Researcher: The target is a DUF4878 domain-containing protein from Chryseolinea, possibly just one domain of it.

Target sequence: MRYFLQILTITTAFILFSCGSDSPEGTVKQFLKNIDNFEHDKAEACITENYRESLDNVKKASAGWSESKKETYKKVAKPYNILLKEKTDSTASVFVGLDTDGGMPMRTMFLLKKRNGRWLIDKSEEQF

Starting nanobody, numbered sequentially: QVQLQESGGGLVQPGGSLRLSCAASGSINSFQRMGWYRQAPGKQRELVAAINKRGNTKYADSVKGRFTISRDNAKNTVYLQMNSLKPEDTAVYYCTANPGIYGFLYWGQGTQVTVSS

Predicted starting complex, target first:
Amino acid sequence: MRYFLQILTITTAFILFSCGSDSPEGTVKQFLKNIDNFEHDKAEACITENYRESLDNVKKASAGWSESKKETYKKVAKPYNILLKEKTDSTASVFVGLDTDGGMPMRTMFLLKKRNGRWLIDKSEEQF
Amino acid sequence: QVQLQESGGGLVQPGGSLRLSCAASGSINSFQRMGWYRQAPGKQRELVAAINKRGNTKYADSVKGRFTISRDNAKNTVYLQMNSLKPEDTAVYYCTANPGIYGFLYWGQGTQVTVSS
């Protein structure tokens, strides 16, 4: 009886992880997946409070999109090139590249901090 | 959510100059990237110049040395100084602004630049 309740509690705690990665590049990959699927609540689990304004601007950028436009966007393949550039015990930088059809390529450096054993996006900067 | 307003286009003779301006207004007041695209009749829209929040720039090869992009982050305004204009610079010029990781999400209505003798 007590072992069953303890096992259930441990299992419930593991199910509550939303961003899903022990690595800086894994966090960035999950964040981009959540953003690209318009799963903004899940994307918030991947960031620090310092990155909230940046995420809010991303939300606003697509807020006026029709459901049809969102569905079209989700179907386009996005082969991100994700590269860990630097990592310490508590900070990391991850580069993301994506070539876009008819537009300027995405080139973004994400800066991450480790909090409570998890990597979270803290800042980003566009690269040229 | 964001309005981009271009100004400064017009008719000019070859060798002349124009200065384009684009002010962003609305609920987003910070942009990672601002820039200019152009589209000539019968051609695809092409990048002219881009500038990031730190002031780093990129230019199309066809305009390097003749065009200069700059921005005023406090005013959310981007400028394009166009010198030594040629007939092949004739196009509609579009302001763009990007608040984050999506590509160019906001576009202005465009301003016509005509270079003709």
């Amino acid at each position: 009886m007590r072992y069953f309740l303890q096992i259930l509690t441990i299992t419930t705690a593991f199910i509550l992880f939303s961003c899903g990665s022990d690595s800086p590049e894994g966090t960035v990959k999950q964040f981009l997946k959540n953003i690209d699927n318009f799963e903004h609540d899940k994307a918030e689990a991947c960031i620090t409070e310092n990155y909230r304004e940046s995420l809010d601007n991303v939300k606003k950028a697509s807020a006026g999109w029709s459901e049809s436009k969102k569905e079209t966007y989700k179907k386009v393949a996005k082969p991100y090139n994700i590269l860990l550039k630097e990592k310490t015990d508590s900070t990391a930088s991850v580069f993301v590249g994506l070539d876009t059809d008819g537009g300027m390529p995405m080139r973004t450096m994400f800066l991450l901090k480790k909090r409570n054993g998890r990597w979270l996006i803290d800042k980003s900067e566009e690269q040229f | 959510q964001v309005q981009l307003q271009e100004s400064g286009g017009g008719l000019v003779q070859p060798g002349g100059s124009l200065r384009l301006s684009c002010a962003a207004s609305g609920s987003i007041n910070s942009f990672q990237r601002m820039g200019w695209y152009r589209q000539a009749p019968g051609k695809q829209r092409e990048l002219v110049a881009a500038i990031n929040k730190r002031g780093n720039t990129k230019y199309a090869d066809s305009v390097k040395g003749r065009f200069t992009i700059s921005r005023d982050n406090a005013k959310n305004t981007v400028y394009l100084q166009m010198n030594s204009l040629k007939p092949e610079d004739t196009a509609v010029y579009y302001c763009t602004a990007n608040p984050g990781i999506y590509g160019f999400l906001y576009w202005g209505q465009g301003t016509q630049v005509t270079v003709s003798s």

Modeller: All structures and binding outcomes here come from computation rather than measurement.

Researcher: What do N52T in the nanobody's CDR2 and G100L in CDR3 do?

Modeller: The starting design has no reliable pose, so neither old residue has known contacts. The pair is predicted to be harmless, but placement stays uncertain and the start remains the baseline.

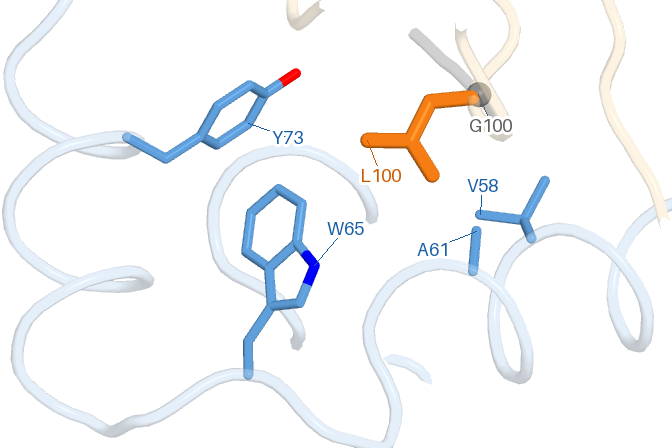
G100L near target V58, A61, W65 and Y73, with the old binder overlaid on the new pose, the old side chain gray, the new orange and target residues blue. Dashes in these pictures mark polar contacts in a single prediction; the text follows the consensus of the predictions, so the two can differ.

Researcher: What about Y102F and L105E in CDR3, where the old contacts are likewise unknown?

Modeller: This candidate is a better predicted binder and becomes the baseline. F102's backbone hydrogen-bonds to target Y73, while E105 makes no consistent contact. Dropping the hydroxyl may suit nonpolar surroundings, but either replacement could be responsible.

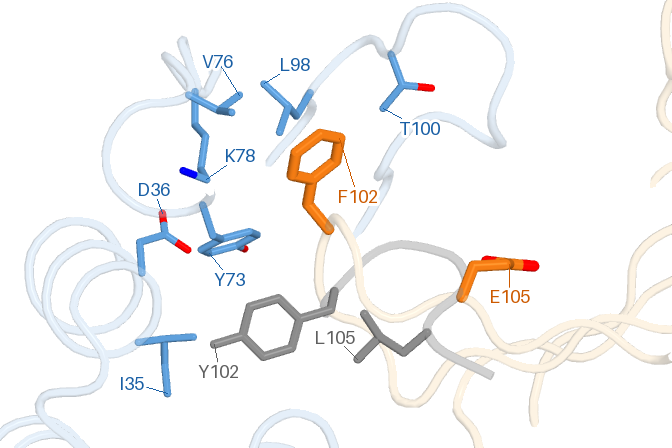
Y102F and L105E, with target I35, D36 and Y73.

Researcher: And I101N with F102L? I101 rests against target V58, and F102 has that backbone bond.

Modeller: The predicted effect is negative. N101 still meets V58, while L102 lies against target L32, M106 and F110 without the Y73 bond. A polar amide may suit valine poorly, though the loop's altered seating could also matter.

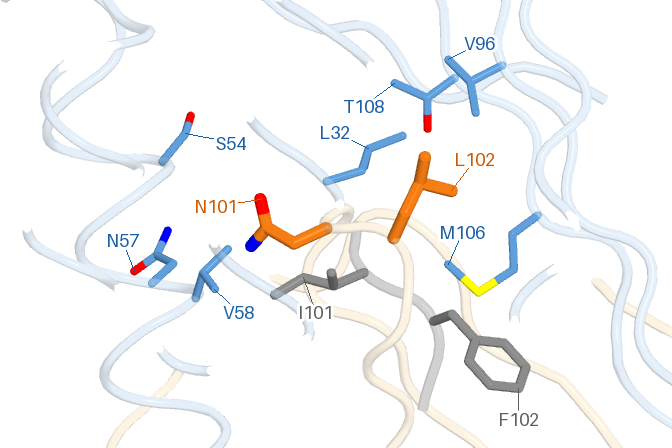
I101N and F102L, with target L32, V58 and M106.

Researcher: Suppose G100, which grazes target T108, becomes lysine, and I101, against V58, becomes glycine.

Modeller: G100K with I101G is predicted to be very harmful, and no dependable pose remains. Removing a hydrophobic side chain and crowding a charge in beside it are both plausible causes.

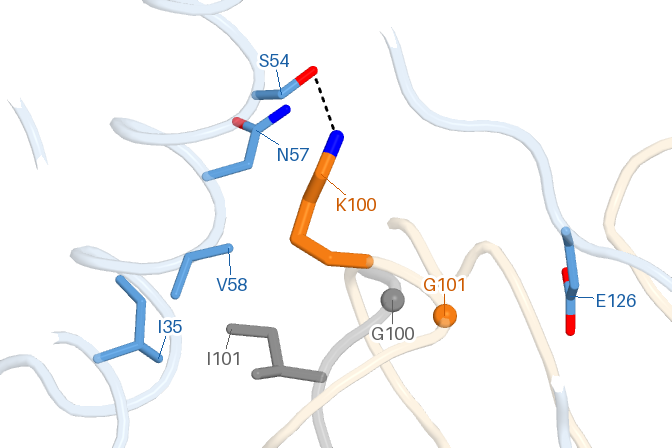
G100K and I101G, with target S54, N57 and V58.

Researcher: How about N52R with F102S? N52 bonds to target E126's backbone and lies against F128, while F102 bonds to Y73.

Modeller: That is a poorer predicted binder. R52 forms a salt bridge with E126 and a bond to target Q127's backbone, and S102 bonds to target D36. However, binder R33 and A50 leave F128, and I28 leaves target N57. The new polar contacts apparently cannot repay the lost packing.

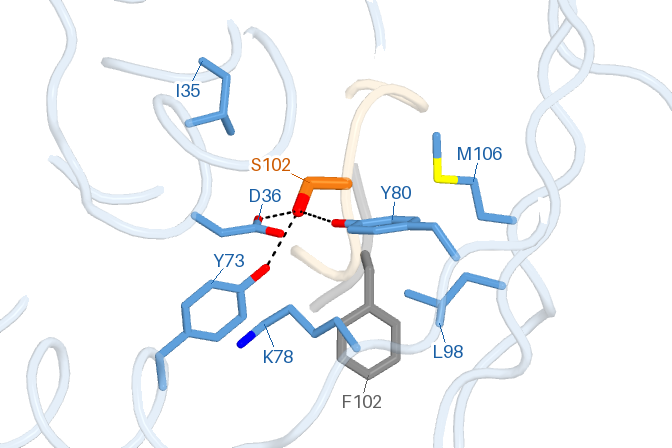
F102S, with target D36, Y73 and Y80.

Researcher: What if G100K comes with Y106G? The old CDR3 residues only brush target T108 and A61, respectively.

Modeller: The predicted effect is strongly negative, with no trustworthy pose. Both candidates containing G100K lose their placement, which casts suspicion on lysine, but each also strips a large side chain elsewhere.

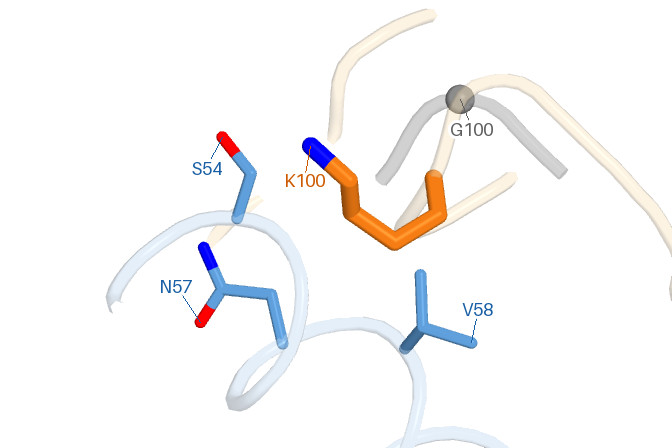
G100K, with target S54, N57 and V58.

Researcher: In CDR2, K58 lies against target F128. What does K58Y do?

Modeller: It is predicted to be harmless, and the baseline stays. Y58 touches both F128 and target M104. A ring can plausibly stand in for lysine's hydrocarbon stem here, though the extra contact brings no clear gain.

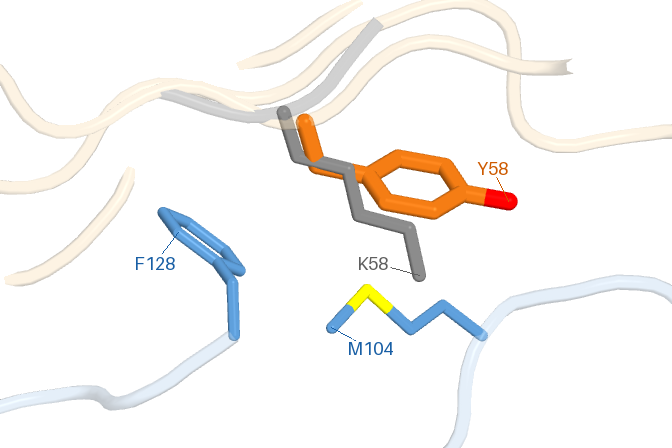
K58Y, with target M104 and F128.

Researcher: And G103R in CDR3? The glycine has only glancing contact with target W65 and Y73.

Modeller: This is a much better predicted binder and the new baseline. R103 forms a salt bridge with target D36, hydrogen-bonds to Y80 and the K78 backbone, and lies along Y73, A77 and L98. Its own backbone bonds to target Y73 and D101. Binder R33 and N98 also gain contact with target M106, although binder F104 leaves A61 and S62. Arginine seems to fill a vacant site, with its stem against nonpolar groups and its charged tip among oxygens.

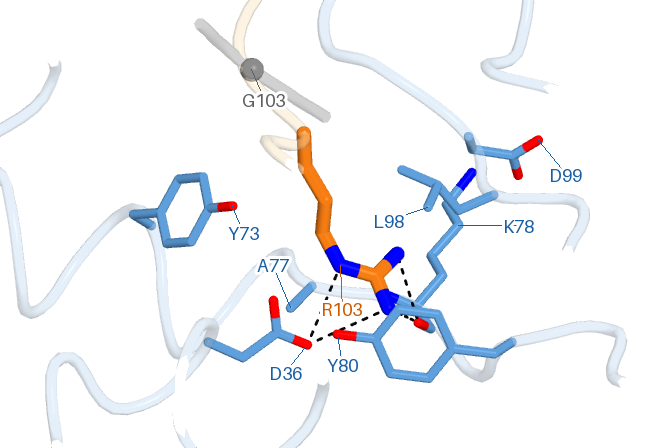
G103R, with target D36, Y73, K78 and Y80.

Researcher: I101 now sits against target F31, V58 and F110. How does I101L fare?

Modeller: The predicted effect is negative. Leucine keeps those neighbors and adds target Y51, but binder R33 loses its bonds to the target M104 and P105 backbones and its contact with M106. The different branching may nudge the nanobody out of register, so hydrophobicity alone seems insufficient.

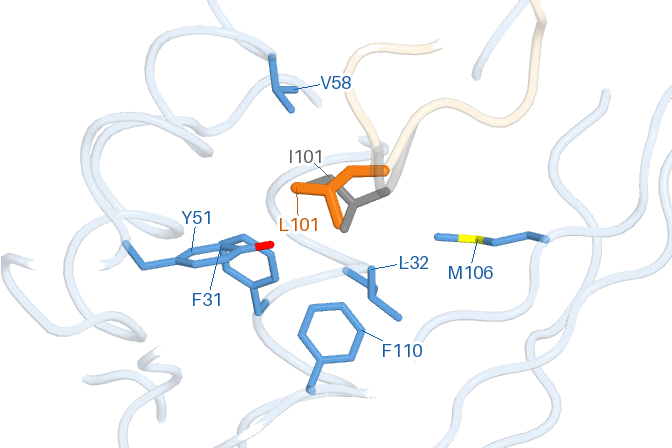
I101L, with target F31, Y51, V58 and F110.

Researcher: What about Q32R and R33F in CDR1? Q32 bonds to target E126's backbone. R33 has a salt bridge with E126, bonds to the M104 and P105 backbones, and touches M104, M106 and F128.

Modeller: The candidate is a far poorer predicted binder. R32 bonds to target S124, F33 merely leans on M104 and E126, and binder R103 loses the bonds from its own backbone. Phenylalanine offers neither charge nor side-chain hydrogen bonds, a likely cause, although Q32R may contribute.

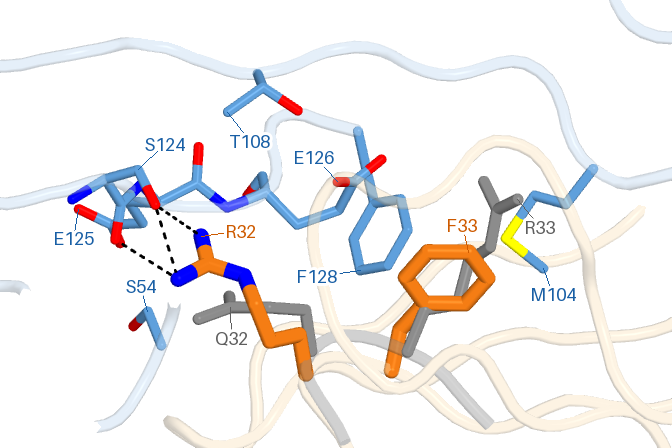
Q32R and R33F, with target M104, S124 and E126.

Researcher: Consider S27A in CDR1 with Y106S. S27 skims target K60, while Y106 rests on target A61 and bonds to its backbone.

Modeller: Together they are predicted to be harmful. A27 still skims K60, but S106 has no lasting contact, and binder Q32 and R33 lose their bonds to the target backbone. Serine is probably too short to reach A61, though its share of the loss is unclear.

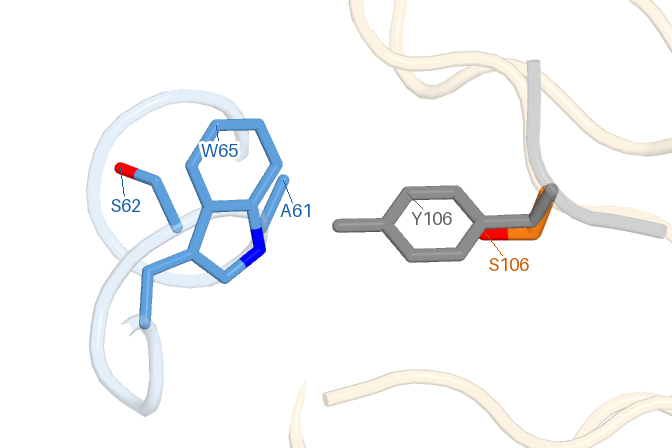
Y106S, with target A61, S62 and W65.

Researcher: F102 now nestles among target A61, S62, W65 and Y73. What happens on restoring tyrosine with F102Y?

Modeller: It gives a poorer predicted binder. The ring trades Y73 for target V58, and binder R33 and N98 lose target M106. The hydroxyl may be awkward to accommodate, which suggests Y102F contributes to the earlier gain.

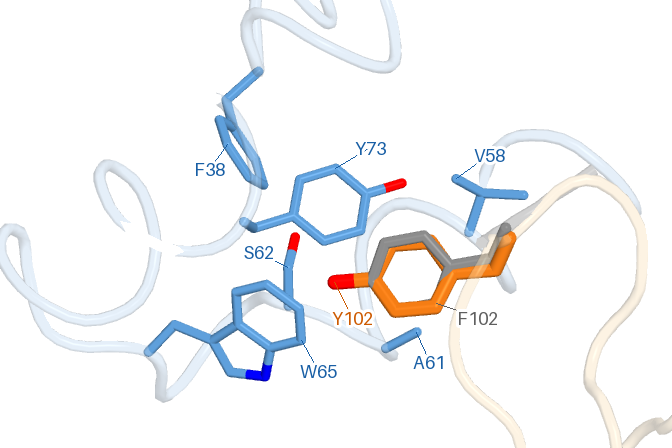
F102Y, with target V58, A61, W65 and Y73.

Researcher: And N98S, at the CDR3 residue touching target M106?

Modeller: The predicted effect is negative. S98 makes no regular contact, and although F102 gains target V58, binder Q32 and R33 lose their bonds to the target backbone. Asparagine's extra reach may help keep CDR1 and CDR3 seated together.

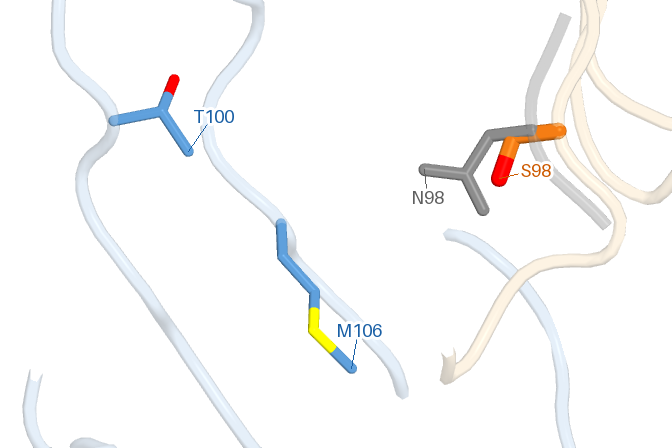
N98S, with target T100 and M106.

Researcher: What do P99K and R103N do? P99 lies against target N57, and R103 has its network around D36, Y73 and Y80.

Modeller: They are predicted to be severely harmful, leaving no credible pose. Asparagine lacks arginine's length and charge, and losing proline may loosen CDR3. The two effects cannot be separated.

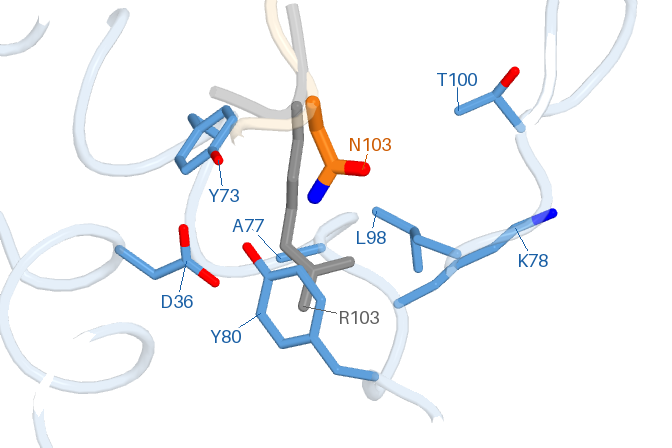
R103N, with target D36, Y73, K78 and Y80.

Researcher: What about F102R, replacing the ring beside target W65 and Y73?

Modeller: That is a much poorer predicted binder. The pose shifts, and R102 reaches target D36, K78 and Y80, the partners R103 has in the baseline. Binder F104 moves onto target I35 and V58, while R33 and N98 lose M106. Adjacent arginines may compete for one site and pull the loop out of place.

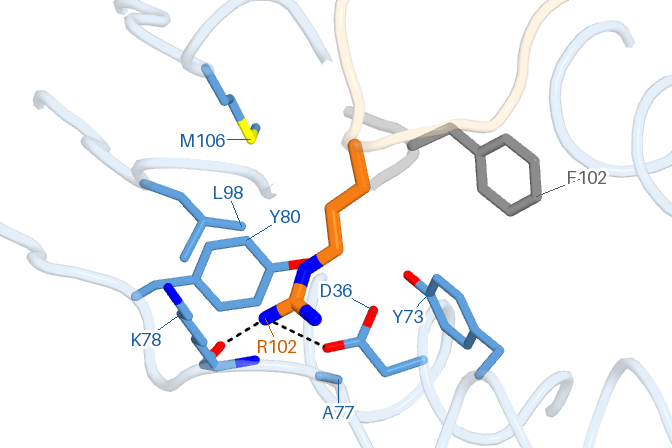
F102R, with target D36, Y73, K78 and Y80.

Researcher: How about N29S in CDR1 with R54S in CDR2? N29 has no stable partner, and R54 forms a salt bridge with target E125.

Modeller: The pair is predicted to be helpful and becomes the baseline. S29 hydrogen-bonds to target E53 and N57, and S54 bonds to E125. Binder S30 gains a bond to N57 and I101 reaches target L32, while Q32's bond and R103's packing against D36 are lost. Small polar side chains may allow a closer fit, but neither replacement can take sole credit.

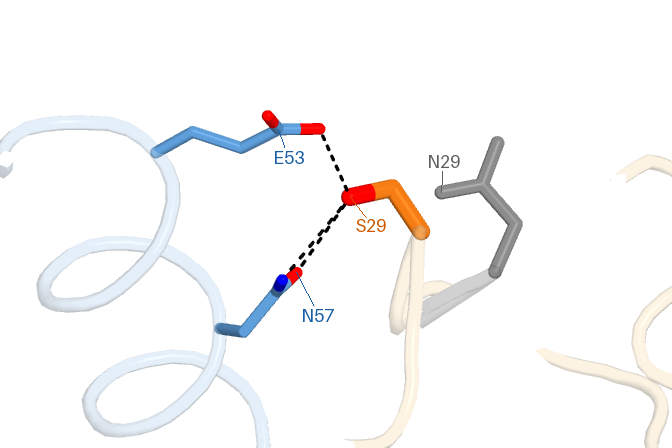
N29S, with target E53 and N57.

Researcher: What does K58Y do on this baseline, where the lysine touches both target M104 and F128?

Modeller: Here the predicted effect is strongly negative. Y58 keeps both neighbors, and binder F102 and F104 gain some packing, but S27 and I28 lose target K60, and I28 also leaves N57. The local contacts don't explain this. A replacement tolerated on one baseline may simply not transfer to another.

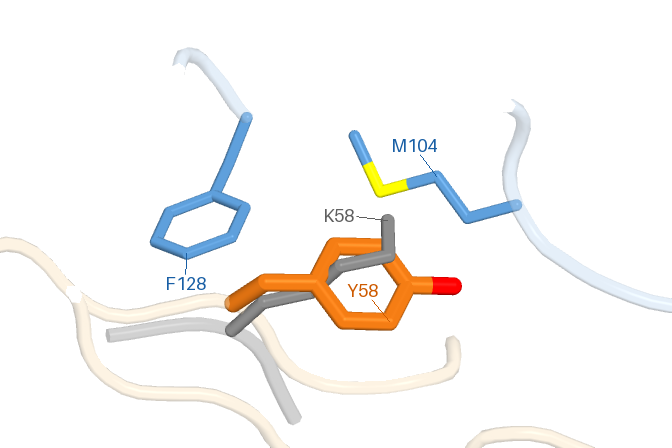
K58Y, with target M104 and F128.

Researcher: Which design comes out best overall?

Modeller: The one carrying N29S, R54S, Y102F, G103R and L105E. It is a far better predicted binder than the start, with a confidently modelled interface.

Final sequence: QVQLQESGGGLVQPGGSLRLSCAASGSISSFQRMGWYRQAPGKQRELVAAINKSGNTKYADSVKGRFTISRDNAKNTVYLQMNSLKPEDTAVYYCTANPGIFRFEYWGQGTQVTVSS

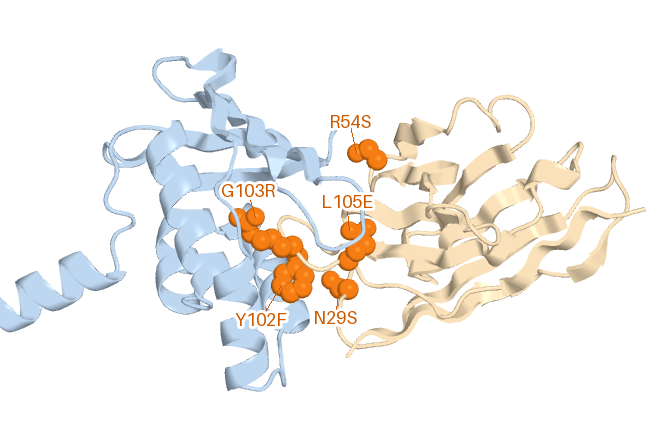
The final complex, with the target pale blue, the binder pale orange and side chains that differ from the start as orange spheres.

Researcher: So what does this target want from a binder?

Modeller: The predictions favor a CDR3 with isoleucine at 101 against target F31, L32, V58 and F110, phenylalanine at 102 beside W65 and Y73, and arginine at 103 reaching D36 and Y80. G103R is the clearest single gain. They also favor binder R33 joining target E126 to the M104 and P105 backbones, N98 against target M106, and Y106 against A61. Serines at 29 and 54, supported only as a pair, supply hydrogen bonds to target E53, N57 and E125.

They disfavor a second arginine or an added hydroxyl at binder 102, leucine at 101, shortening 98, and tyrosine at 58 once those serines are present. Lysine at 100 is suspect too. A new local contact often comes with losses elsewhere, so the favored side chains are those that keep CDR1 and CDR3 engaged together.